# Shaping a minibinder for a BolA family regulator

The target is a BolA family transcriptional regulator from Coxiellaceae.

Target sequence: MLSFQKNRVMQIRKRLTEVFHPEKLIVLDESSHHINHVNEKKGHFSISITAEVFKNKDLVDCHRMVYDALHDLIKTDIHALSIRVKAS

Starting binder sequence: QRLERLILIMSEEDAKEFAAEVEKVDADDREALLDVGFDFYRKHGAEMAETRKKRSKEELEEAAKDAGPPPDKDDPDFNLGVILMMALRLRQ

Folding the sequences together gives this model.
Amino acid sequence: MLSFQKNRVMQIRKRLTEVFHPEKLIVLDESSHHINHVNEKKGHFSISITAEVFKNKDLVDCHRMVYDALHDLIKTDIHALSIRVKAS
Amino acid sequence: QRLERLILIMSEEDAKEFAAEVEKVDADDREALLDVGFDFYRKHGAEMAETRKKRSKEELEEAAKDAGPPPDKDDPDFNLGVILMMALRLRQ
């Protein structure tokens, strides 16, 4: 993977850990799953996060919390973000 | 085009409403674009879930293709993921 994409994964992991203190956290760079010859390959990331803070919250609130935590990173080079949220 | 992909998870009327709301927002304001998607899902999410039940796996993959995250088609997060990425992508 490109070094800036590796840095992006670590940035996402660090931010989500600091904000949510998750029981489980998986962050993957999914860009390689788009093997098209398109020059416009963008940062595609998947997030699977399990944390107690999501308990008793509906799906929209949980996704909004994750997007809010990452808002500055989303402004730059994240093209697509796949999020799964579970309560502990 | 993109509307054709939206109607795989929502009605044509709702897809046009969604597109109109997206066009009211500054193309560079990604947070505001995401808010359009979140608000739309909160208002229409149950209807989108029913529409999704009517679709084949191939149709759902098309709905998410190039406009959304790599989907797990059985994921309860699927429709929300698609609508949020469509909010960001319609202006492109």

Every structure here is a computer model, and every effect on binding is predicted from those models rather than measured.

## The helical face and the loop beside it

Design 1: What do D39G, R89K and Q92N do to the starting binder? Its D39 forms a salt bridge with target R64, its R89 hydrogen-bonds to and rests on target H79, and its Q92 grazes that histidine.

Prediction: The changes are predicted to be neutral. Binder G39 and N92 make no lasting contact, while K89 stays against target H79 and hydrogen-bonds to target H44, perhaps offsetting the lost bridge. The starting binder remains the template, the best design so far, which is replaced only when another beats it.

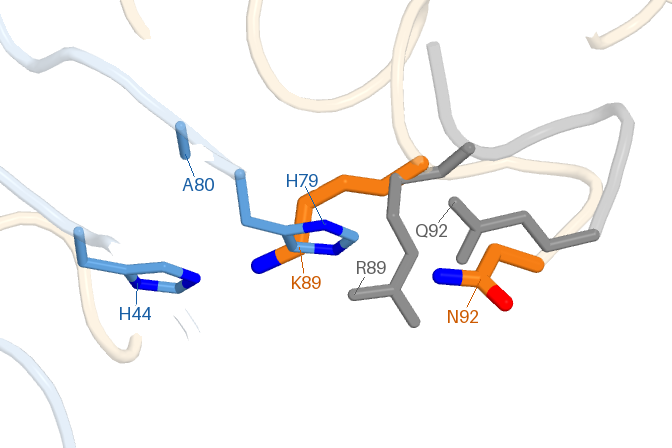
R89K and Q92N near target H44, H79 and A80, with old side chains in gray, new ones in orange and target residues in blue. Throughout, dashed lines are the polar contacts of just the one model drawn; some don't hold up in repeat predictions, and the text doesn't count them.

Design 2: How about D35V, F38M and L84Y? Binder D35 pairs with target R64, F38 lies against target H63, R64 and Y67, and L84 also meets that tyrosine.

Prediction: Predicted binding is weaker. No reliable bound arrangement emerges, so new contacts are unknown. Removing a salt bridge while reshaping the packing around target Y67 may be too disruptive.

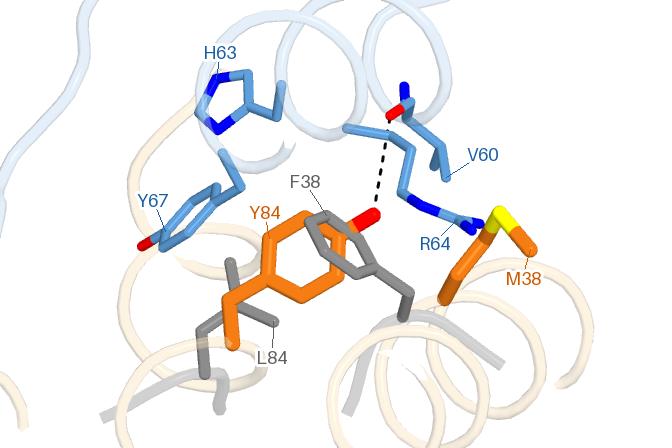
F38M and L84Y beside target V60, H63, R64 and Y67.

Design 3: What follows from R42W, D77S and Q92H? Binder R42 bridges to target D58 and D61 and leans on V60. Binder D77 hydrogen-bonds to target H63 and touches R84, while binder Q92 skims target H79.

Prediction: The set is predicted to impair binding, and the binder's placement is uncertain. One plausible cost is that tryptophan cannot replace arginine's charge beside two aspartates.

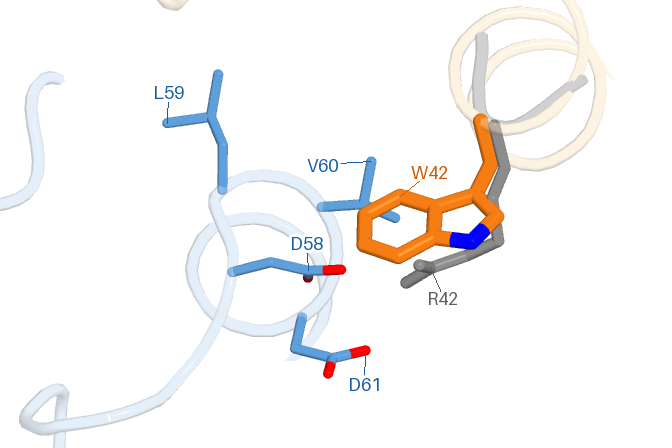
R42W, laid onto the template's pose, with target D58, L59, V60 and D61.

Design 4: What happens with F38W and D77E? Binder F38 covers target H63, R64 and Y67, and binder D77 contacts target H63 and R84.

Prediction: The modelled interaction gets weaker. W38 lies on target V60, R64 and Y67, and E77 touches only target R84. Both positions lose target H63, possibly because the larger ring alters the local fit.

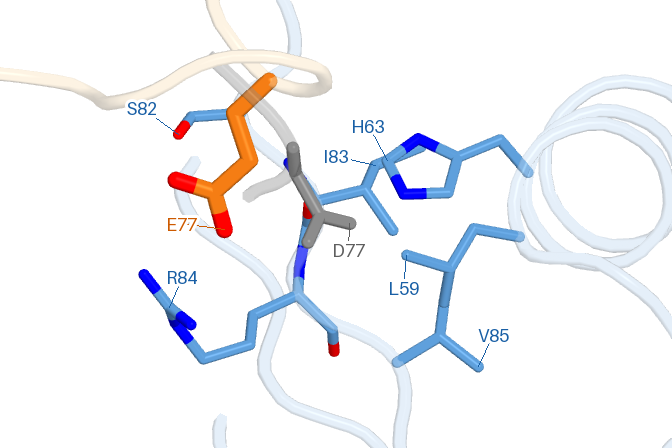
D77E with target L59, H63 and S82 through V85.

Design 5: And R42K with P69V? Binder R42 pairs with target D58 and D61, while P69, in the binder's loop, sits against target S82.

Prediction: The predicted effect is negative, with no dependable model of the complex. Lysine keeps the charge but may span two carboxylates less well than arginine's broad tip.

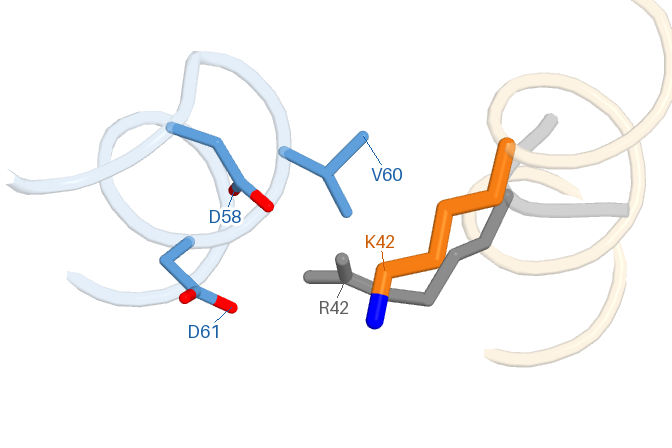
R42K facing target D58, V60 and D61.

Design 6: What comes of E31Q, G68E and D77E? Binder E31 rests on target H71, G68 has no regular partner, and D77 meets target H63 and R84.

Prediction: The trio is predicted to improve binding, and this becomes the template. E77 keeps the hydrogen bond to target H63 and adds a salt bridge to target R84, packing against L59 and a hydrogen bond to the V85 backbone. Binder Q31 and E68 only brush the target. Glutamate's extra reach is a tempting explanation, but D77E made none of those additions in design 4, so context seems to matter.

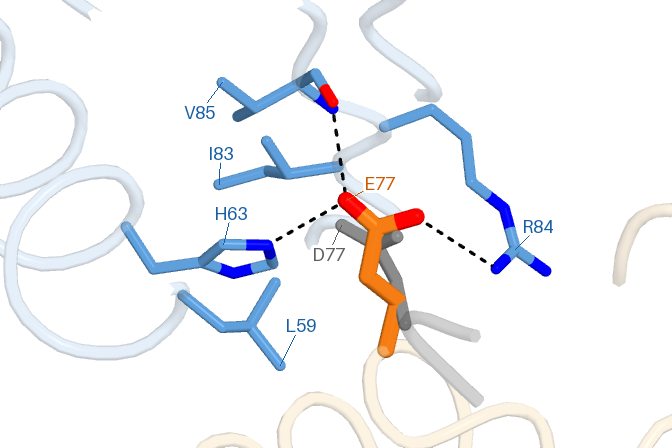
D77E among target L59, H63, I83, R84 and V85.

## Around target V60 and Y67

Design 7: Where do R30G, F38M and R42K lead? Binder R30 hydrogen-bonds to the backbone of target I74, F38 spans target V60, H63, R64 and Y67, and R42 holds target D58 and D61.

Prediction: Predicted binding is much weaker. The binder shifts, its G30 and K42 have no stable partners, and its M38 reaches only target V60 and R64. Losing both arginines probably loosens two separate anchors along the helix.

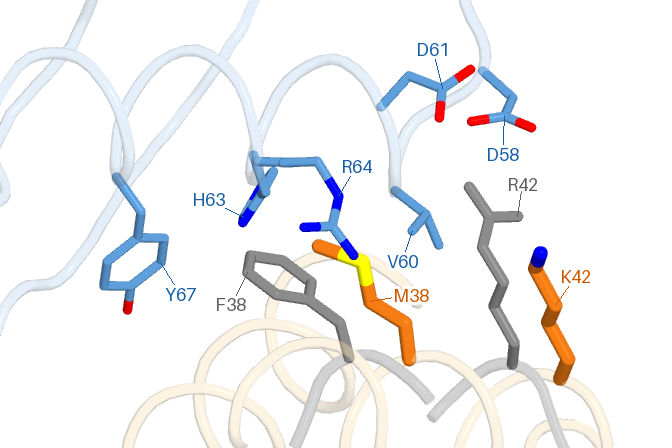
F38M and R42K with target D58, V60, D61, H63, R64 and Y67.

Design 8: What about F38L, P69V and M85Q? Binder F38 spans that same patch, P69 has no settled contact in this template, and M85 touches target A80.

Prediction: The modelled interaction gets stronger, and all three changes carry forward. In a shifted pose, L38 meets target V60 and R64, V69 nestles among target E30, H44, A80 and S82, and Q85 hydrogen-bonds to the backbone of target L81. Binder E77 loses its salt bridge. The added loop packing and backbone bond may outweigh that, though no single change can be credited.

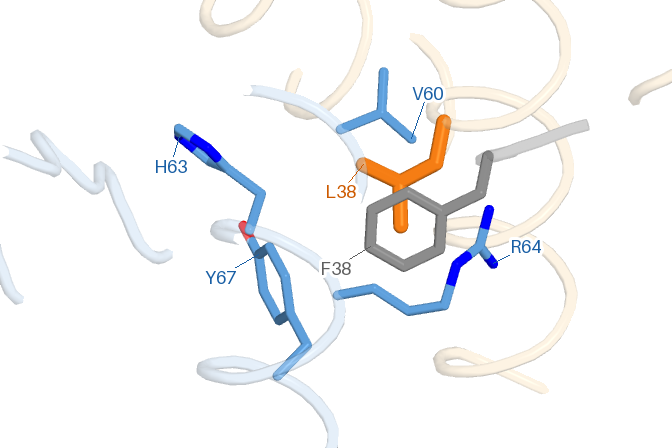
F38L against target V60, H63, R64 and Y67.

Design 9: How do D72M, D75N and L84I fare? Binder D72 grazes target R84, D75 forms a salt bridge with it, and binder L84 rests on target Y67.

Prediction: They are predicted to be deleterious. M72 gains packing against target S46, S82 and R84, and I84 keeps target Y67, but N75 loses the bridge. The binder also moves, and its R30 releases the backbone of target I74, I78 and H79. The new packing apparently cannot repay these polar losses.

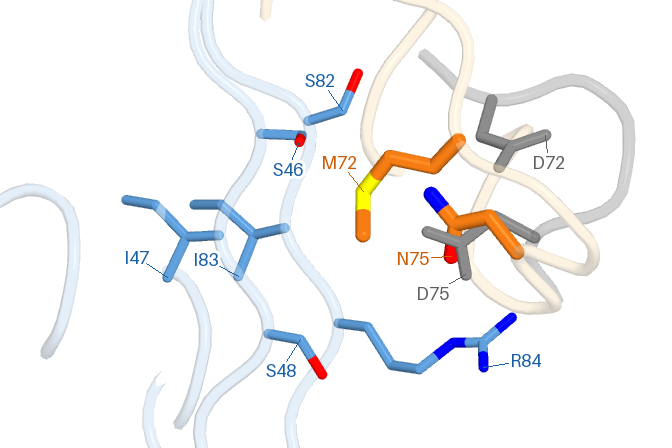
D72M and D75N near target S46, S82 and R84, with the old binder laid onto the new pose.

Design 10: What is the effect of P70A and L84P? Binder P70 lightly touches target S82, and binder L84, in a helix, lies against target Y67.

Prediction: Predicted binding is much stronger, making this the new template. A70 and P84 keep their predecessors' contacts. Nearby, binder L38 gains packing against target Y67, binder Q85 hydrogen-bonds to that tyrosine, and binder L80 reaches target V60. Proline often strains a helix, but here its compact ring may let neighbors settle closer. Its share cannot be separated from that of P70A.

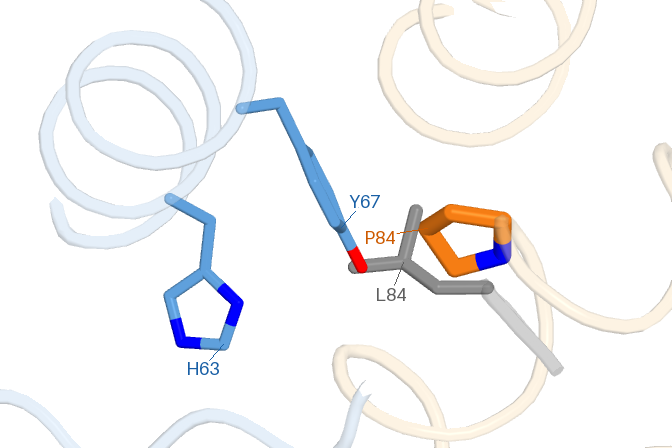
L84P next to target H63 and Y67.

## The surface around target R64

Design 11: What do L34D and D35P bring? Binder L34 sits against target Y67 and I74. Binder D35 pairs with target R64, though it is also near the like-charged target D68.

Prediction: The predicted effect is strongly negative. The pose changes, D34 keeps only target Y67, and P35 touches target R64 without a salt bridge. A carboxylate probably suits this hydrophobic spot poorly, and proline here may distort the helix.

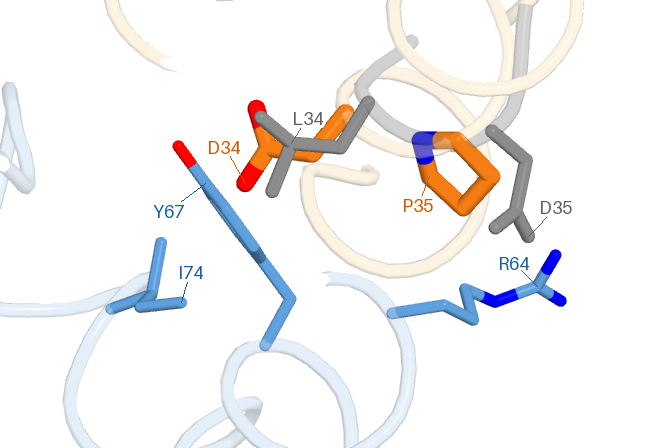
L34D and D35P with target R64, Y67 and I74.

Design 12: What if the changes are L34I, L38N and D39K? Binder L34 contacts target Y67 and I74, L38 covers target V60, R64 and Y67, and D39 bridges to that arginine.

Prediction: They are predicted to impair binding severely, and the model finds no convincing placement. Likely liabilities are a polar amide in the central packing and a positive charge facing target R64.

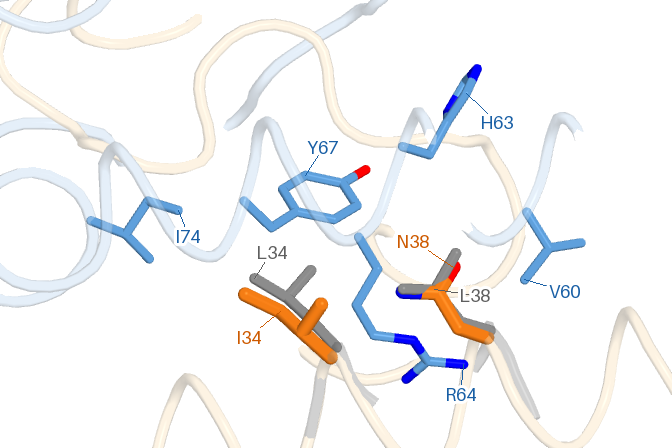
L38N and L34I, overlaid on the template's pose, with target V60, H63, R64, Y67 and I74.

Design 13: How does the binder respond to D39T, L80I and R89A? Its D39 pairs with target R64, its L80 lies on target L59, V60 and H63, and its R89 leans on target H79 and bonds to that residue's backbone.

Prediction: The modelled interaction weakens. I80 keeps the same partners, T39 offers target R64 a hydrogen bond, and A89 falls out of contact. The missing salt bridge and the lost hold on target H79 are plausible causes.

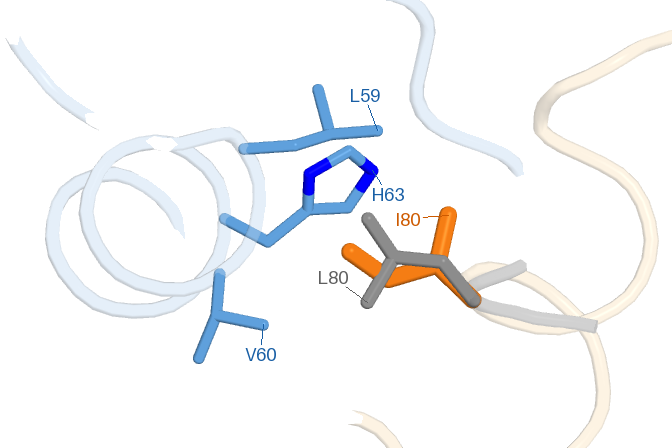
L80I beside target L59, V60 and H63.

## From target H79 across to the central patch

Design 14: What results from A67Y and Q85N? Binder A67 skims target A80. Binder Q85 rests on target A80 and L81, hydrogen-bonding to target Y67 and the L81 backbone.

Prediction: The pair is predicted to be highly deleterious. N85 keeps the backbone bond but loses target Y67, while the binder's new tyrosine only grazes target H44. Asparagine may be too short to link both partners, although A67Y could also contribute.

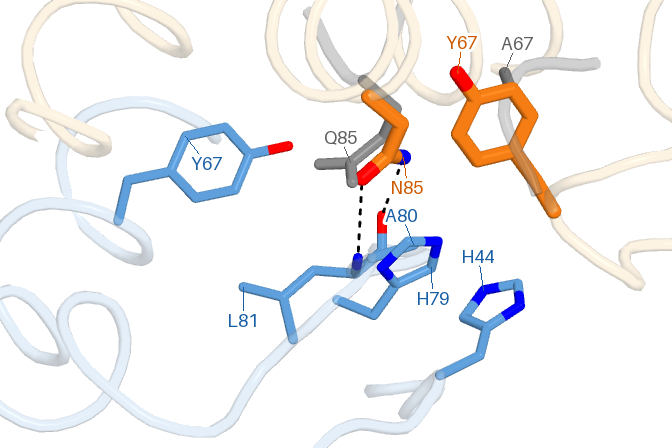
Q85N and A67Y with target H44, Y67, H79, A80 and L81.

Design 15: What of L38W, D39Q and L80T? Binder L38 meets target V60, R64 and Y67, D39 pairs with target R64, and L80 covers target L59, V60 and H63.

Prediction: Predicted binding is far weaker, and the pose is too uncertain to read contacts from. The design may crowd one hydrophobic site and underfill another, while also giving up a charge pair.

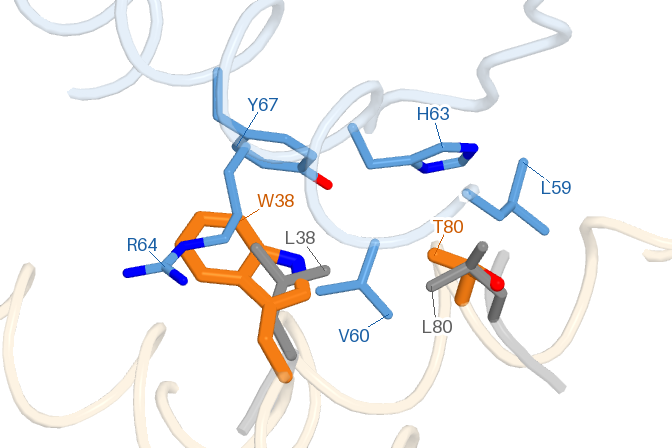
L38W and L80T near target L59, V60, H63, R64 and Y67.

Design 16: How do Q31M, A67L and L88Y play out? Binder Q31 hydrogen-bonds to target D68 and the Y67 backbone and touches H71. Binder A67 and L88 just reach target A80 and H79, respectively.

Prediction: The modelled interaction gets much weaker. M31 lies against target Y67, H71 and I74 without hydrogen bonds, and binder L67 and Y88 make little or no contact. Binder R89 also loses its backbone bond to target H79. The lost hydrogen bonds may matter, but the contacts do not clearly explain so large a drop.

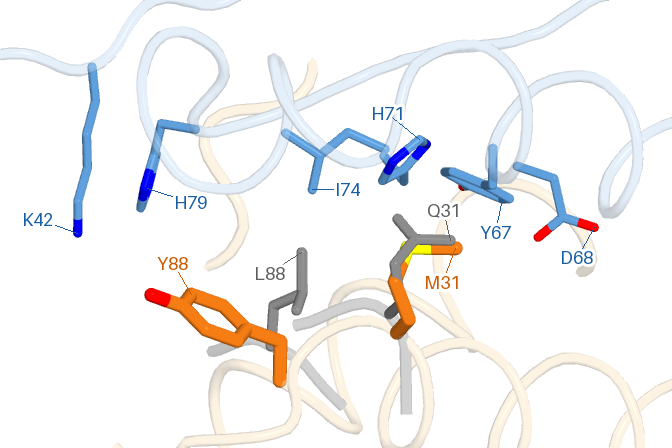
Q31M and L88Y with target Y67, D68, H71, I74 and H79.

Design 17: What happens under L34Y, A67I and E77K? Binder L34 touches target Y67 and I74, A67 brushes target A80, and E77 now simply rests on target L59.

Prediction: The changes are predicted to impair binding greatly. Y34 keeps only target Y67, I67 has no stable partner, and K77 stays on target L59. The pose shifts, and binder R30 and Q31 lose hydrogen bonds to the target backbone. The bulkier tyrosine may push that end of the helix out of place.

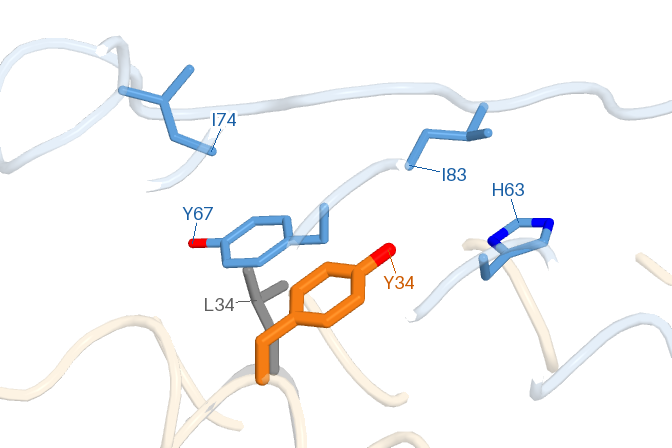
L34Y among target H63, Y67, I74 and I83.

Design 18: What do D35S, L38Q and D39L do together? Binder D35 and D39 both bridge to target R64, and binder L38 sits between them on target V60, R64 and Y67.

Prediction: The predicted effect is sharply negative, and no trustworthy complex forms in the model. The likely reason is that target R64 loses both acidic partners while the adjoining packing turns polar.

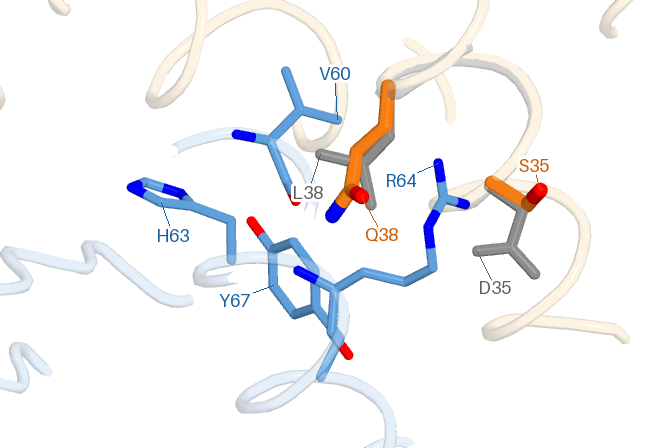
L38Q and D35S, placed on the template's pose, with target V60, H63, R64 and Y67.

## What the target wants from a binder

The best overall is design 10, with much stronger predicted binding than the start and a confidently modelled interface. It carries E31Q, F38L, G68E, P69V, P70A, D77E, L84P and M85Q.

Its sequence: QRLERLILIMSEEDAKEFAAEVEKVDADDRQALLDVGLDFYRKHGAEMAETRKKRSKEELEEAAKDAEVAPDKDDPEFNLGVIPQMALRLRQ

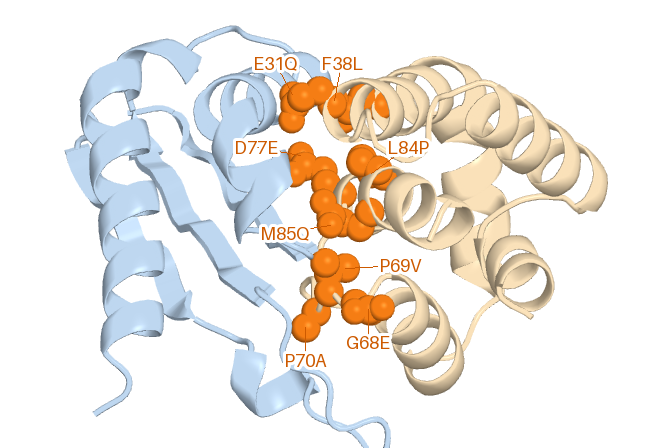
The whole final complex, with the target in pale blue, the binder in pale orange and side chains that differ from the start as orange spheres.

Because changes always came in groups, preferences at single positions are inferences. The predictions favor a center of modestly sized hydrophobic side chains: binder L34, L38, L80 and P84 over target L59, V60, Y67 and I74, with binder Y41 also against target V60. Around it they favor matched charges, with binder D35 and D39 on target R64 and binder R42 on target D58 and D61.

They also favor polar side chains long enough to reach the target's backbone, as binder R30, Q31, Q85 and R89 do. In the binder's loop, the favored design has E68 hydrogen-bonding to target H44 and H79, V69 against target S82, and E77 against target L59.

The predictions disfavor designs with tryptophan or a polar amide at binder position 38, aspartate or tyrosine at 34, or a shorter amide at 85. They likewise disfavor those that replace R42 or D35, and those that gain packing at the cost of hydrogen bonds to the target's backbone.